Engineer: The target is an NAD-binding protein from Gammaproteobacteria, possibly just one domain of it.

Target sequence: PETTALTGHTILVGYGRVGSLVGAGLKQQGQPFLVIEDADKLVARLHDEAIETIAGNAARSDILKAANVAGAARLILAIPNAFEAGQI

Starting nanobody, numbered sequentially along the chain: DVQLVESGGGLVQPGGSLRLSCAYSGSISSFLIMDWYRQAPGKERELVAGITTGISTGADSTNYADSVKGRFTISRDSAKNTVYLQMNSLKPEDTAVYYCNALRLADLRPYVYWGQGTQVTVSS

Predicted complex (target, then binder):
Amino acid sequence: PETTALTGHTILVGYGRVGSLVGAGLKQQGQPFLVIEDADKLVARLHDEAIETIAGNAARSDILKAANVAGAARLILAIPNAFEAGQI
Amino acid sequence: DVQLVESGGGLVQPGGSLRLSCAYSGSISSFLIMDWYRQAPGKERELVAGITTGISTGADSTNYADSVKGRFTISRDSAKNTVYLQMNSLKPEDTAVYYCNALRLADLRPYVYWGQGTQVTVSS
């Protein structure tokens, strides 16, 4: 996937029940952010909401590179699996 | 209702230090995100430092703007309902109004709070 043009942004991993609430809060704060999500239904929802989305597994280096993790201000993990969260 | 009150700003010489405090009201035990922003005259507000609580892990992580890394430290004292920003080696370009901001998730809703700000002036 192509690398985002964003820098100084928040990377939000997961857009389920908790992740979507975090996203709503980030919008309310006016912070630039993008979402990494691998579930097709959630990716479609993110596109409907016009939120920049990288479809894929956040544990993969190519996905994190596309999200510009090196230039991001922070990474928020909104996924339930602690093992999966640790690999990122 | 939750309120954030900043304190600790002031006038300081270059190379000096200040410690900002952000006291929050109520018995709220945690926020997902606690941030310090700053806004200098004629500039857009920028994120300076933040504490994020891991949703899955419960562990805190911190982040800093490149311009303040190594000089500023954010910390939290939950027993005192206060977030601190320790600012060392201050420079004239750090002059700004500093704002505390928090994001809380409760009752299936996000809540965002802003303080009124505290002035920091770094000048000879």

Analyst: All structures and binding effects here are computational predictions, with no experimental measurements behind them.

Engineer: The first trial changes the nanobody's Asp35 to His, in CDR1. Should I worry about binding?

Analyst: Yes, it is predicted to worsen. Asp35 forms a salt bridge with the target's Arg74 and a hydrogen bond to its Gln31. The variant has no reliable pose, but losing the negative charge is a plausible cause. The starting design remains the baseline, our best so far.

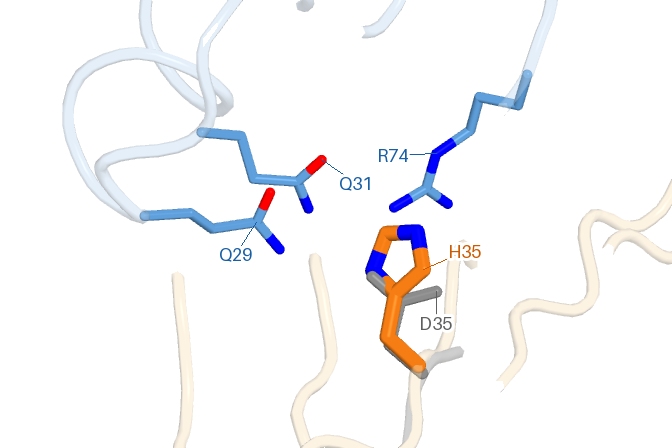
Asp35 to His, overlaid on the earlier pose near the target's Gln31 and Arg74, with the old side chain gray, the new orange and target residues blue. In every panel, a dashed line is a polar contact in that particular model; the text goes by what most predictions agree on, which may be fewer bonds.

Engineer: True or false: Thr52 to Phe and Ser56 to Ile in CDR2, with Leu105 to Ile and Leu108 to Gly in CDR3, weaken binding.

Analyst: False; predicted binding barely shifts, so none is kept. Ile56 trades a hydrogen bond to the backbone of the target's Ile79 for packing against Ile79 and Ala82. Phe52 still meets the target's Ile76, Ile105 adds its Val22, and position 108 stays peripheral. Gains and losses may cancel.

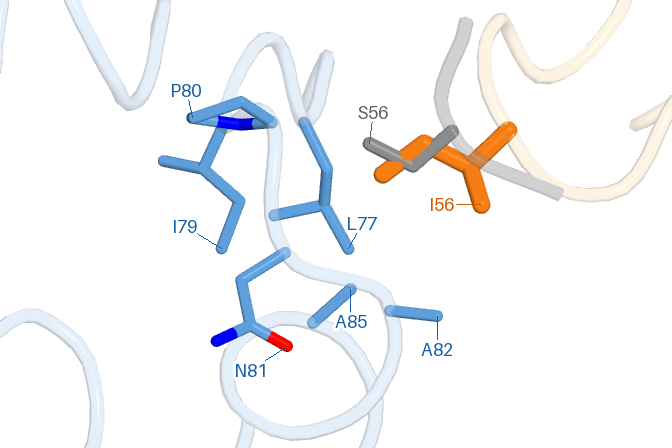
Ser56 to Ile beside the target's Ile79 and Ala82.

Engineer: Suppose we introduce Ile33 to Leu in CDR1 and Ile51 to Trp in CDR2. What happens?

Analyst: Predicted binding improves, and both enter the baseline. Leu33 touches the target's Arg74 and Ile76 as Ile did, while position 51 has no steady contact either way. Ser56 gains a hydrogen bond to the backbone of the target's Leu77, though Asp35 loses its bond to Gln31. CDR2 may sit better, but neither mutation can be credited alone.

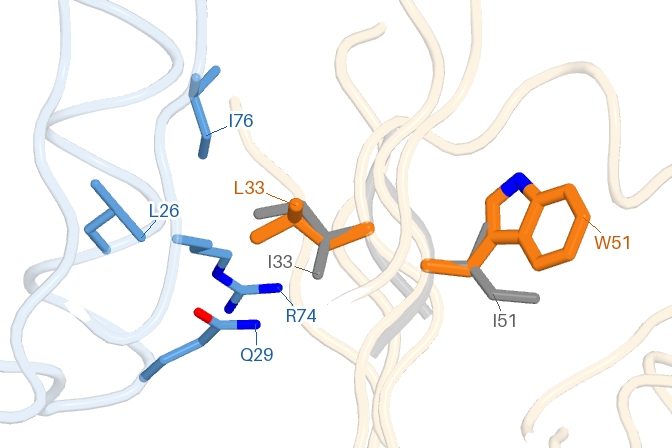
Ile33 to Leu and Ile51 to Trp, with the target's Arg74 and Ile76.

Engineer: I'm worried that Leu103 to Met, in CDR3, might wreck binding. Should I be?

Analyst: No, it is expected to enhance it, and we keep it. Leu rests on the target's Gly25, while Met also reaches Leu26 and Gln29. Its longer, flexible side chain probably follows this helix surface more closely.

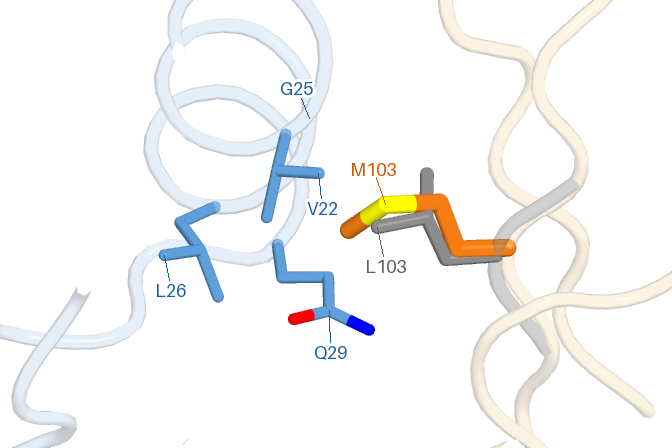
Leu103 to Met against the target's Gly25, Leu26 and Gln29.

Engineer: True or false: Asp35 to Glu, Ser56 to Arg, Met103 to Phe and Leu105 to Ile together make a weaker binder.

Analyst: True, far weaker in the prediction, so the baseline stands. No dependable pose emerges. Glu could misalign the salt bridge to the target's Arg74, Arg could disrupt the bonds to its Leu77 and Ile79 backbone, or rigid Phe could fit poorly over its Gly25. These effects can't be separated.

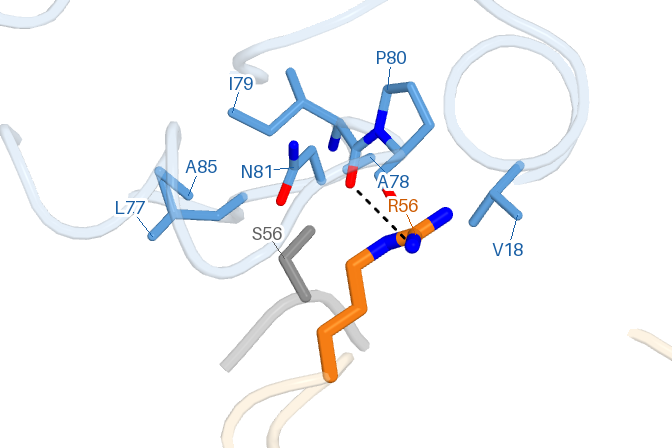
Ser56 to Arg near the target's Leu77 and Ile79.

Engineer: What would Thr52 to Ser do, together with Arg109 to Asp in CDR3?

Analyst: The prediction shows little change, and neither is kept. The pose differs, however. Position 109 goes from brushing the target's Leu21 to a salt bridge with Arg74, while position 52 moves from the edge of Arg74 and Ile76 to that of Arg17 and Leu21. A new salt bridge need not mean a net gain.

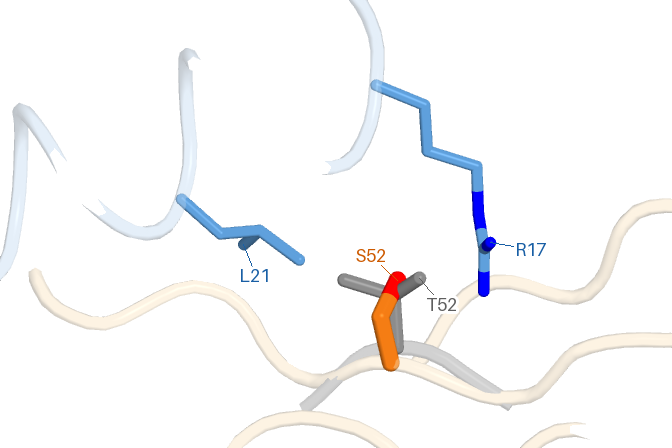
Thr52 to Ser near the target's Arg17 and Leu21, with the old binder overlaid on the new pose.

Engineer: Should I fear for binding with Thr52 to Leu and Ile55 to Tyr, both in CDR2?

Analyst: No, it is predicted to strengthen, and both join the baseline. Leu52 packs against the target's Ile76, which Thr only grazes. Position 55 leaves the target's Val18 for Phe83 and Gln87, and the nanobody's Leu32 and Leu105 also gain Phe83. Covering this hydrophobic patch may outweigh Ser56's lost bond to the target's Ile79.

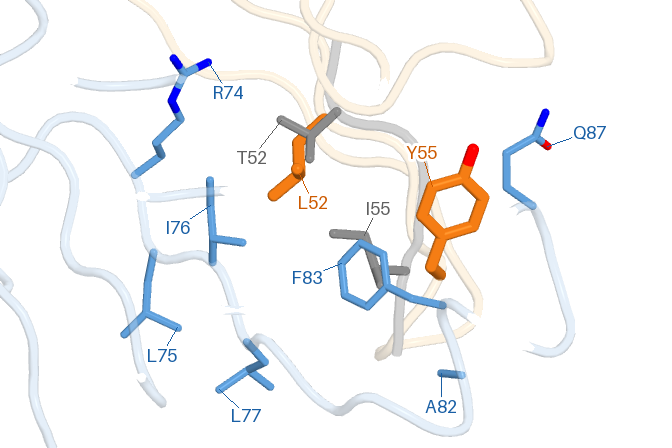
Ile55 to Tyr and Thr52 to Leu, with the target's Ile76, Phe83 and Gln87.

Engineer: True or false: Ser56 to Thr, plus Leu105 to Val, Ala106 to Arg and Tyr111 to Gln in CDR3, weaken binding.

Analyst: False, it is modelled as stronger, and all four carry forward. Thr56 keeps the bond to the target's Leu77 and adds packing on Ile79. Val105 gives up the target's Phe83 and Ile88 but holds Leu21, gains Val22 and hydrogen-bonds to Gln87 through its own backbone. The smaller side chain may let the loop settle closer. Arg106 only skims the target's Gln87, and position 111 still makes no steady contact.

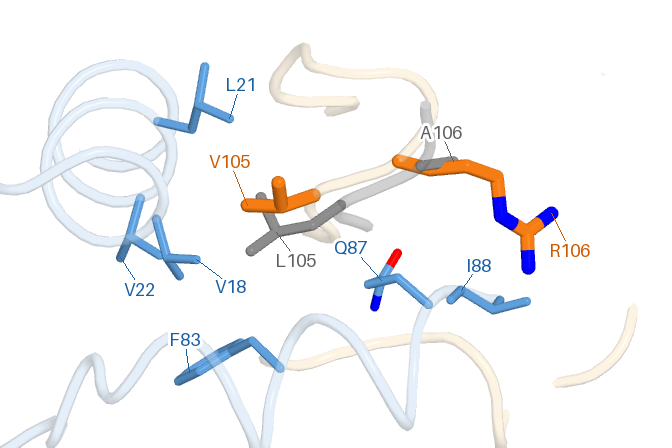
Leu105 to Val and Ala106 to Arg, with the target's Leu21, Val22 and Gln87.

Engineer: Suppose Val112, in CDR3, becomes Ser. How does binding respond?

Analyst: Predicted binding falls sharply, so Val stays. It lies against the target's Gly25, Gln28 and Gln29, whereas Ser hardly reaches the two glutamines. Even beside polar residues, nonpolar bulk seems to matter.

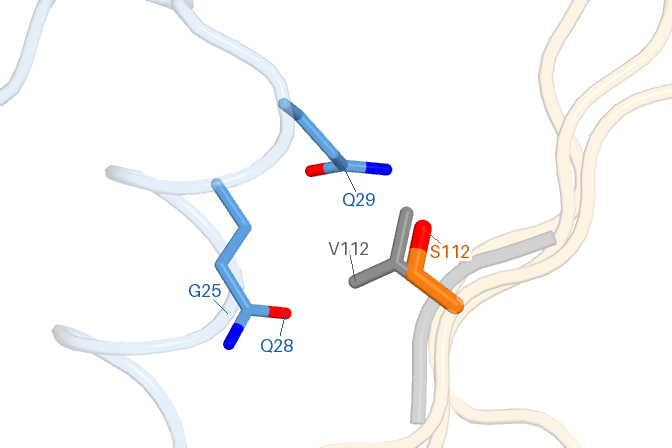
Val112 to Ser beside the target's Gly25, Gln28 and Gln29.

Engineer: Could Thr56 to Pro, with Pro110 to Tyr in CDR3, spoil binding?

Analyst: Yes, it is predicted to be much worse, with no trustworthy pose, so both are dropped. Pro56 cannot donate a hydrogen bond to the target's Leu77, and Tyr may be too large where Pro110 fits against the target's Ala24 and Gly25. Either could be responsible.

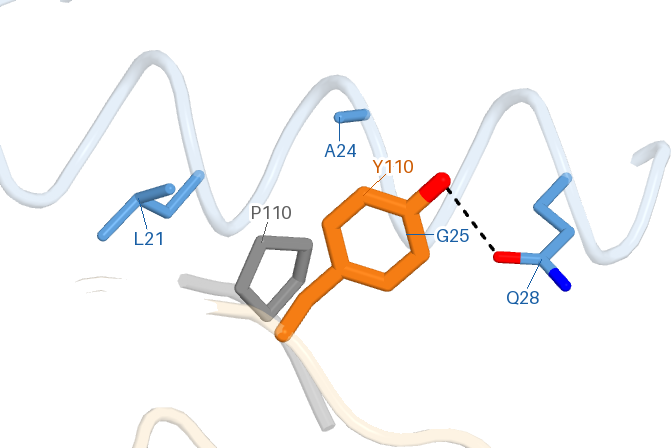
Pro110 to Tyr near the target's Ala24 and Gly25.

Engineer: True or false: reverting Leu33 to Ile and Thr56 to Ser weakens binding.

Analyst: False; computed binding is about the same, and the baseline stands. Ile33 loses the target's Ile76 but keeps Arg74. Ser56 loses the target's Ile79 but keeps the bond to Leu77, suggesting that the hydroxyl matters more than Thr's methyl.

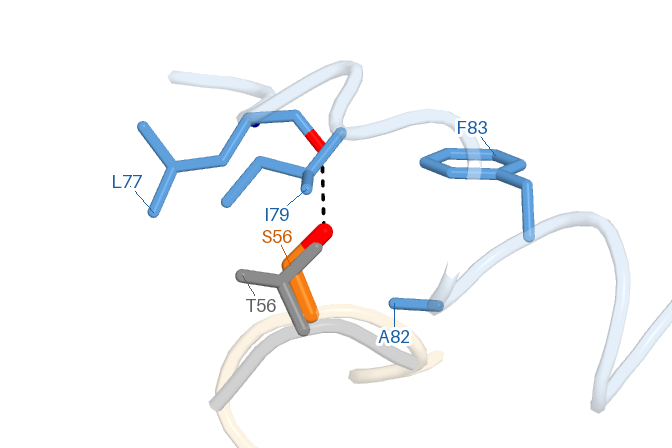
Thr56 to Ser beside the target's Leu77 and Ile79.

Engineer: And if Leu33 to Ile comes with Leu108 to Gly?

Analyst: Little change is expected, so neither is adopted. Ile33 again keeps only the target's Arg74. Leu108 merely brushes the target's Arg17 and Leu21, so removing its side chain probably costs little.

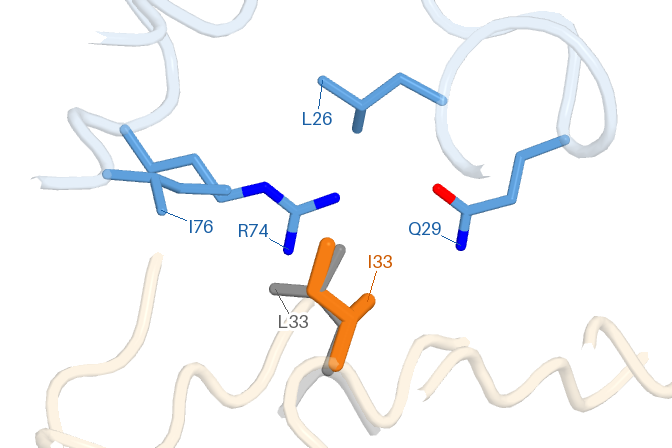
Leu33 to Ile near the target's Arg74 and Ile76.

Engineer: Should I be concerned about Leu33 to Arg, Tyr55 to Val, Thr56 to Arg and Leu108 to Ala?

Analyst: Yes, predicted binding is far poorer, and none is kept. Without a credible pose, I can only infer causes. Arg33 would put positive charge beside the target's Arg74, Val55 would cover less of its Ala82, Phe83 and Gly86, and Arg56 removes the hydroxyl next to its Leu77.

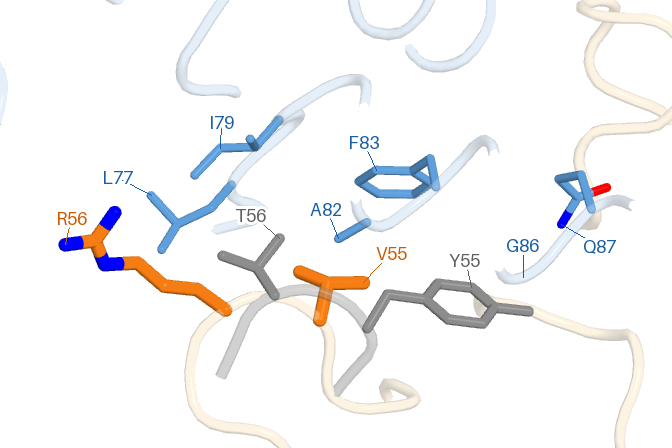
Thr56 to Arg and Tyr55 to Val, overlaid on the earlier pose near the target's Leu77 and Phe83.

Engineer: True or false: Leu33 to Phe with Pro110 to Glu makes a weaker binder.

Analyst: True, much weaker as modelled, and no convincing pose forms, so both are discarded. Phe may crowd the target's Arg74 and Ile76, while Glu puts a charge against its nonpolar Ala24 and Gly25. Neither mutation is tested alone.

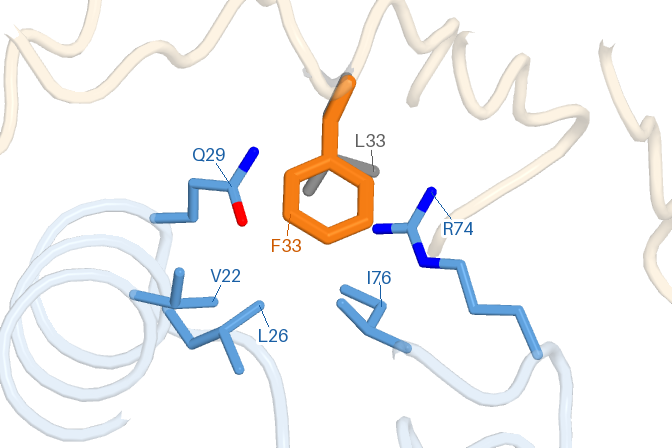
Leu33 to Phe, overlaid on the earlier pose near the target's Arg74 and Ile76.

Engineer: Suppose Gly50, in CDR2, becomes Arg. What follows?

Analyst: A steep predicted loss, so Gly stays. It sits just within reach of the target's Arg74. The variant yields no reliable pose, perhaps because a long, positive side chain both crowds and repels that arginine.

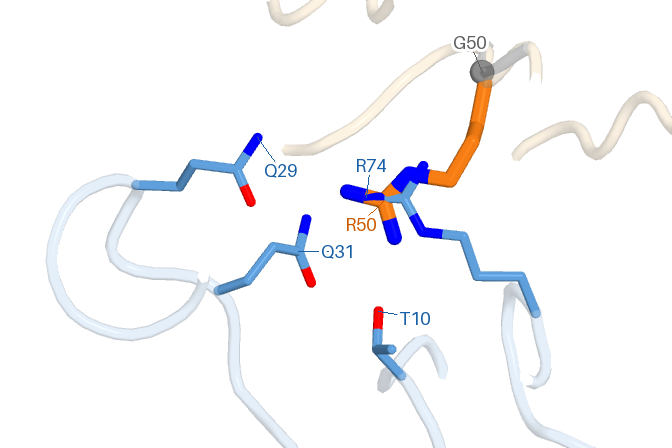
Gly50 to Arg, overlaid on the earlier pose near the target's Arg74.

Engineer: Is Asn101 to His with Leu108 to Asn, both in CDR3, a risk to binding?

Analyst: Yes, it is predicted to worsen greatly, and the baseline stands. His101 still touches the target's Gln29 but loses Asn's hydrogen bond to it. The framework's Tyr37 bonds to Gln29 instead and loses its packing on the target's Gln31, while Leu33 loses the target's Ile76. Position 108 remains marginal, so I suspect His101, though it isn't isolated.

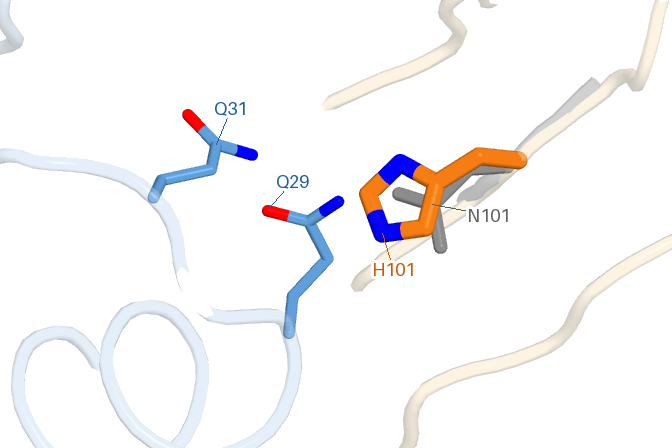
Asn101 to His beside the target's Gln29 and Gln31.

Engineer: Which design comes out best?

Analyst: The one from trial eight, predicted to bind far better than the start, with a confidently modelled interface. It carries Leu33, Trp51, Leu52, Tyr55, Thr56, Met103, Val105, Arg106 and Gln111.

Its sequence: DVQLVESGGGLVQPGGSLRLSCAYSGSISSFLLMDWYRQAPGKERELVAGWLTGYTTGADSTNYADSVKGRFTISRDSAKNTVYLQMNSLKPEDTAVYYCNAMRVRDLRPQVYWGQGTQVTVSS

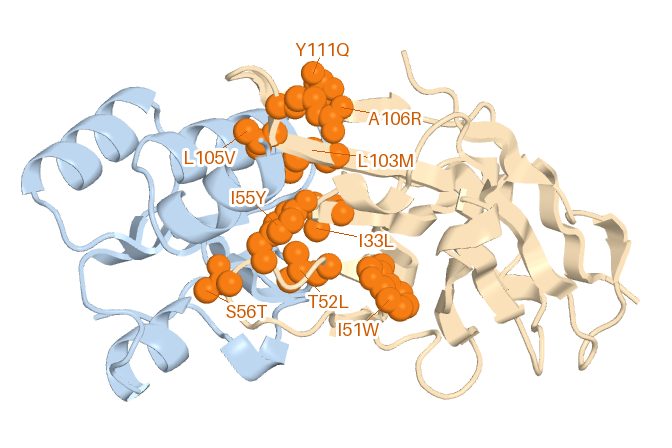
The final complex, with the target pale blue, the binder pale orange and side chains that differ from the start as orange spheres.

Engineer: So what does this target want from a binder?

Analyst: The predictions favor close nonpolar packing on the target's helix from Leu21 to Gln29, supplied by flexible Met103 and compact Val105, Pro110 and Val112. They favor aliphatic residues at binder positions 33 and 52 against the target's Ile76, and aromatic Tyr55 against its Phe83. The polar anchors are Asp35 to the target's Arg74, Tyr37 to its Gln31, Asn101 to its Gln29, and Thr or Ser at 56 to its Leu77 backbone. Position 108 appears to tolerate losing its side chain.

The clearest things to avoid are His35, Arg50 and Ser112, each unfavorable alone. On combined mutations only, the predictions also argue against Arg or Phe at 33, Arg or Pro at 56, His at 101 and replacing Pro110.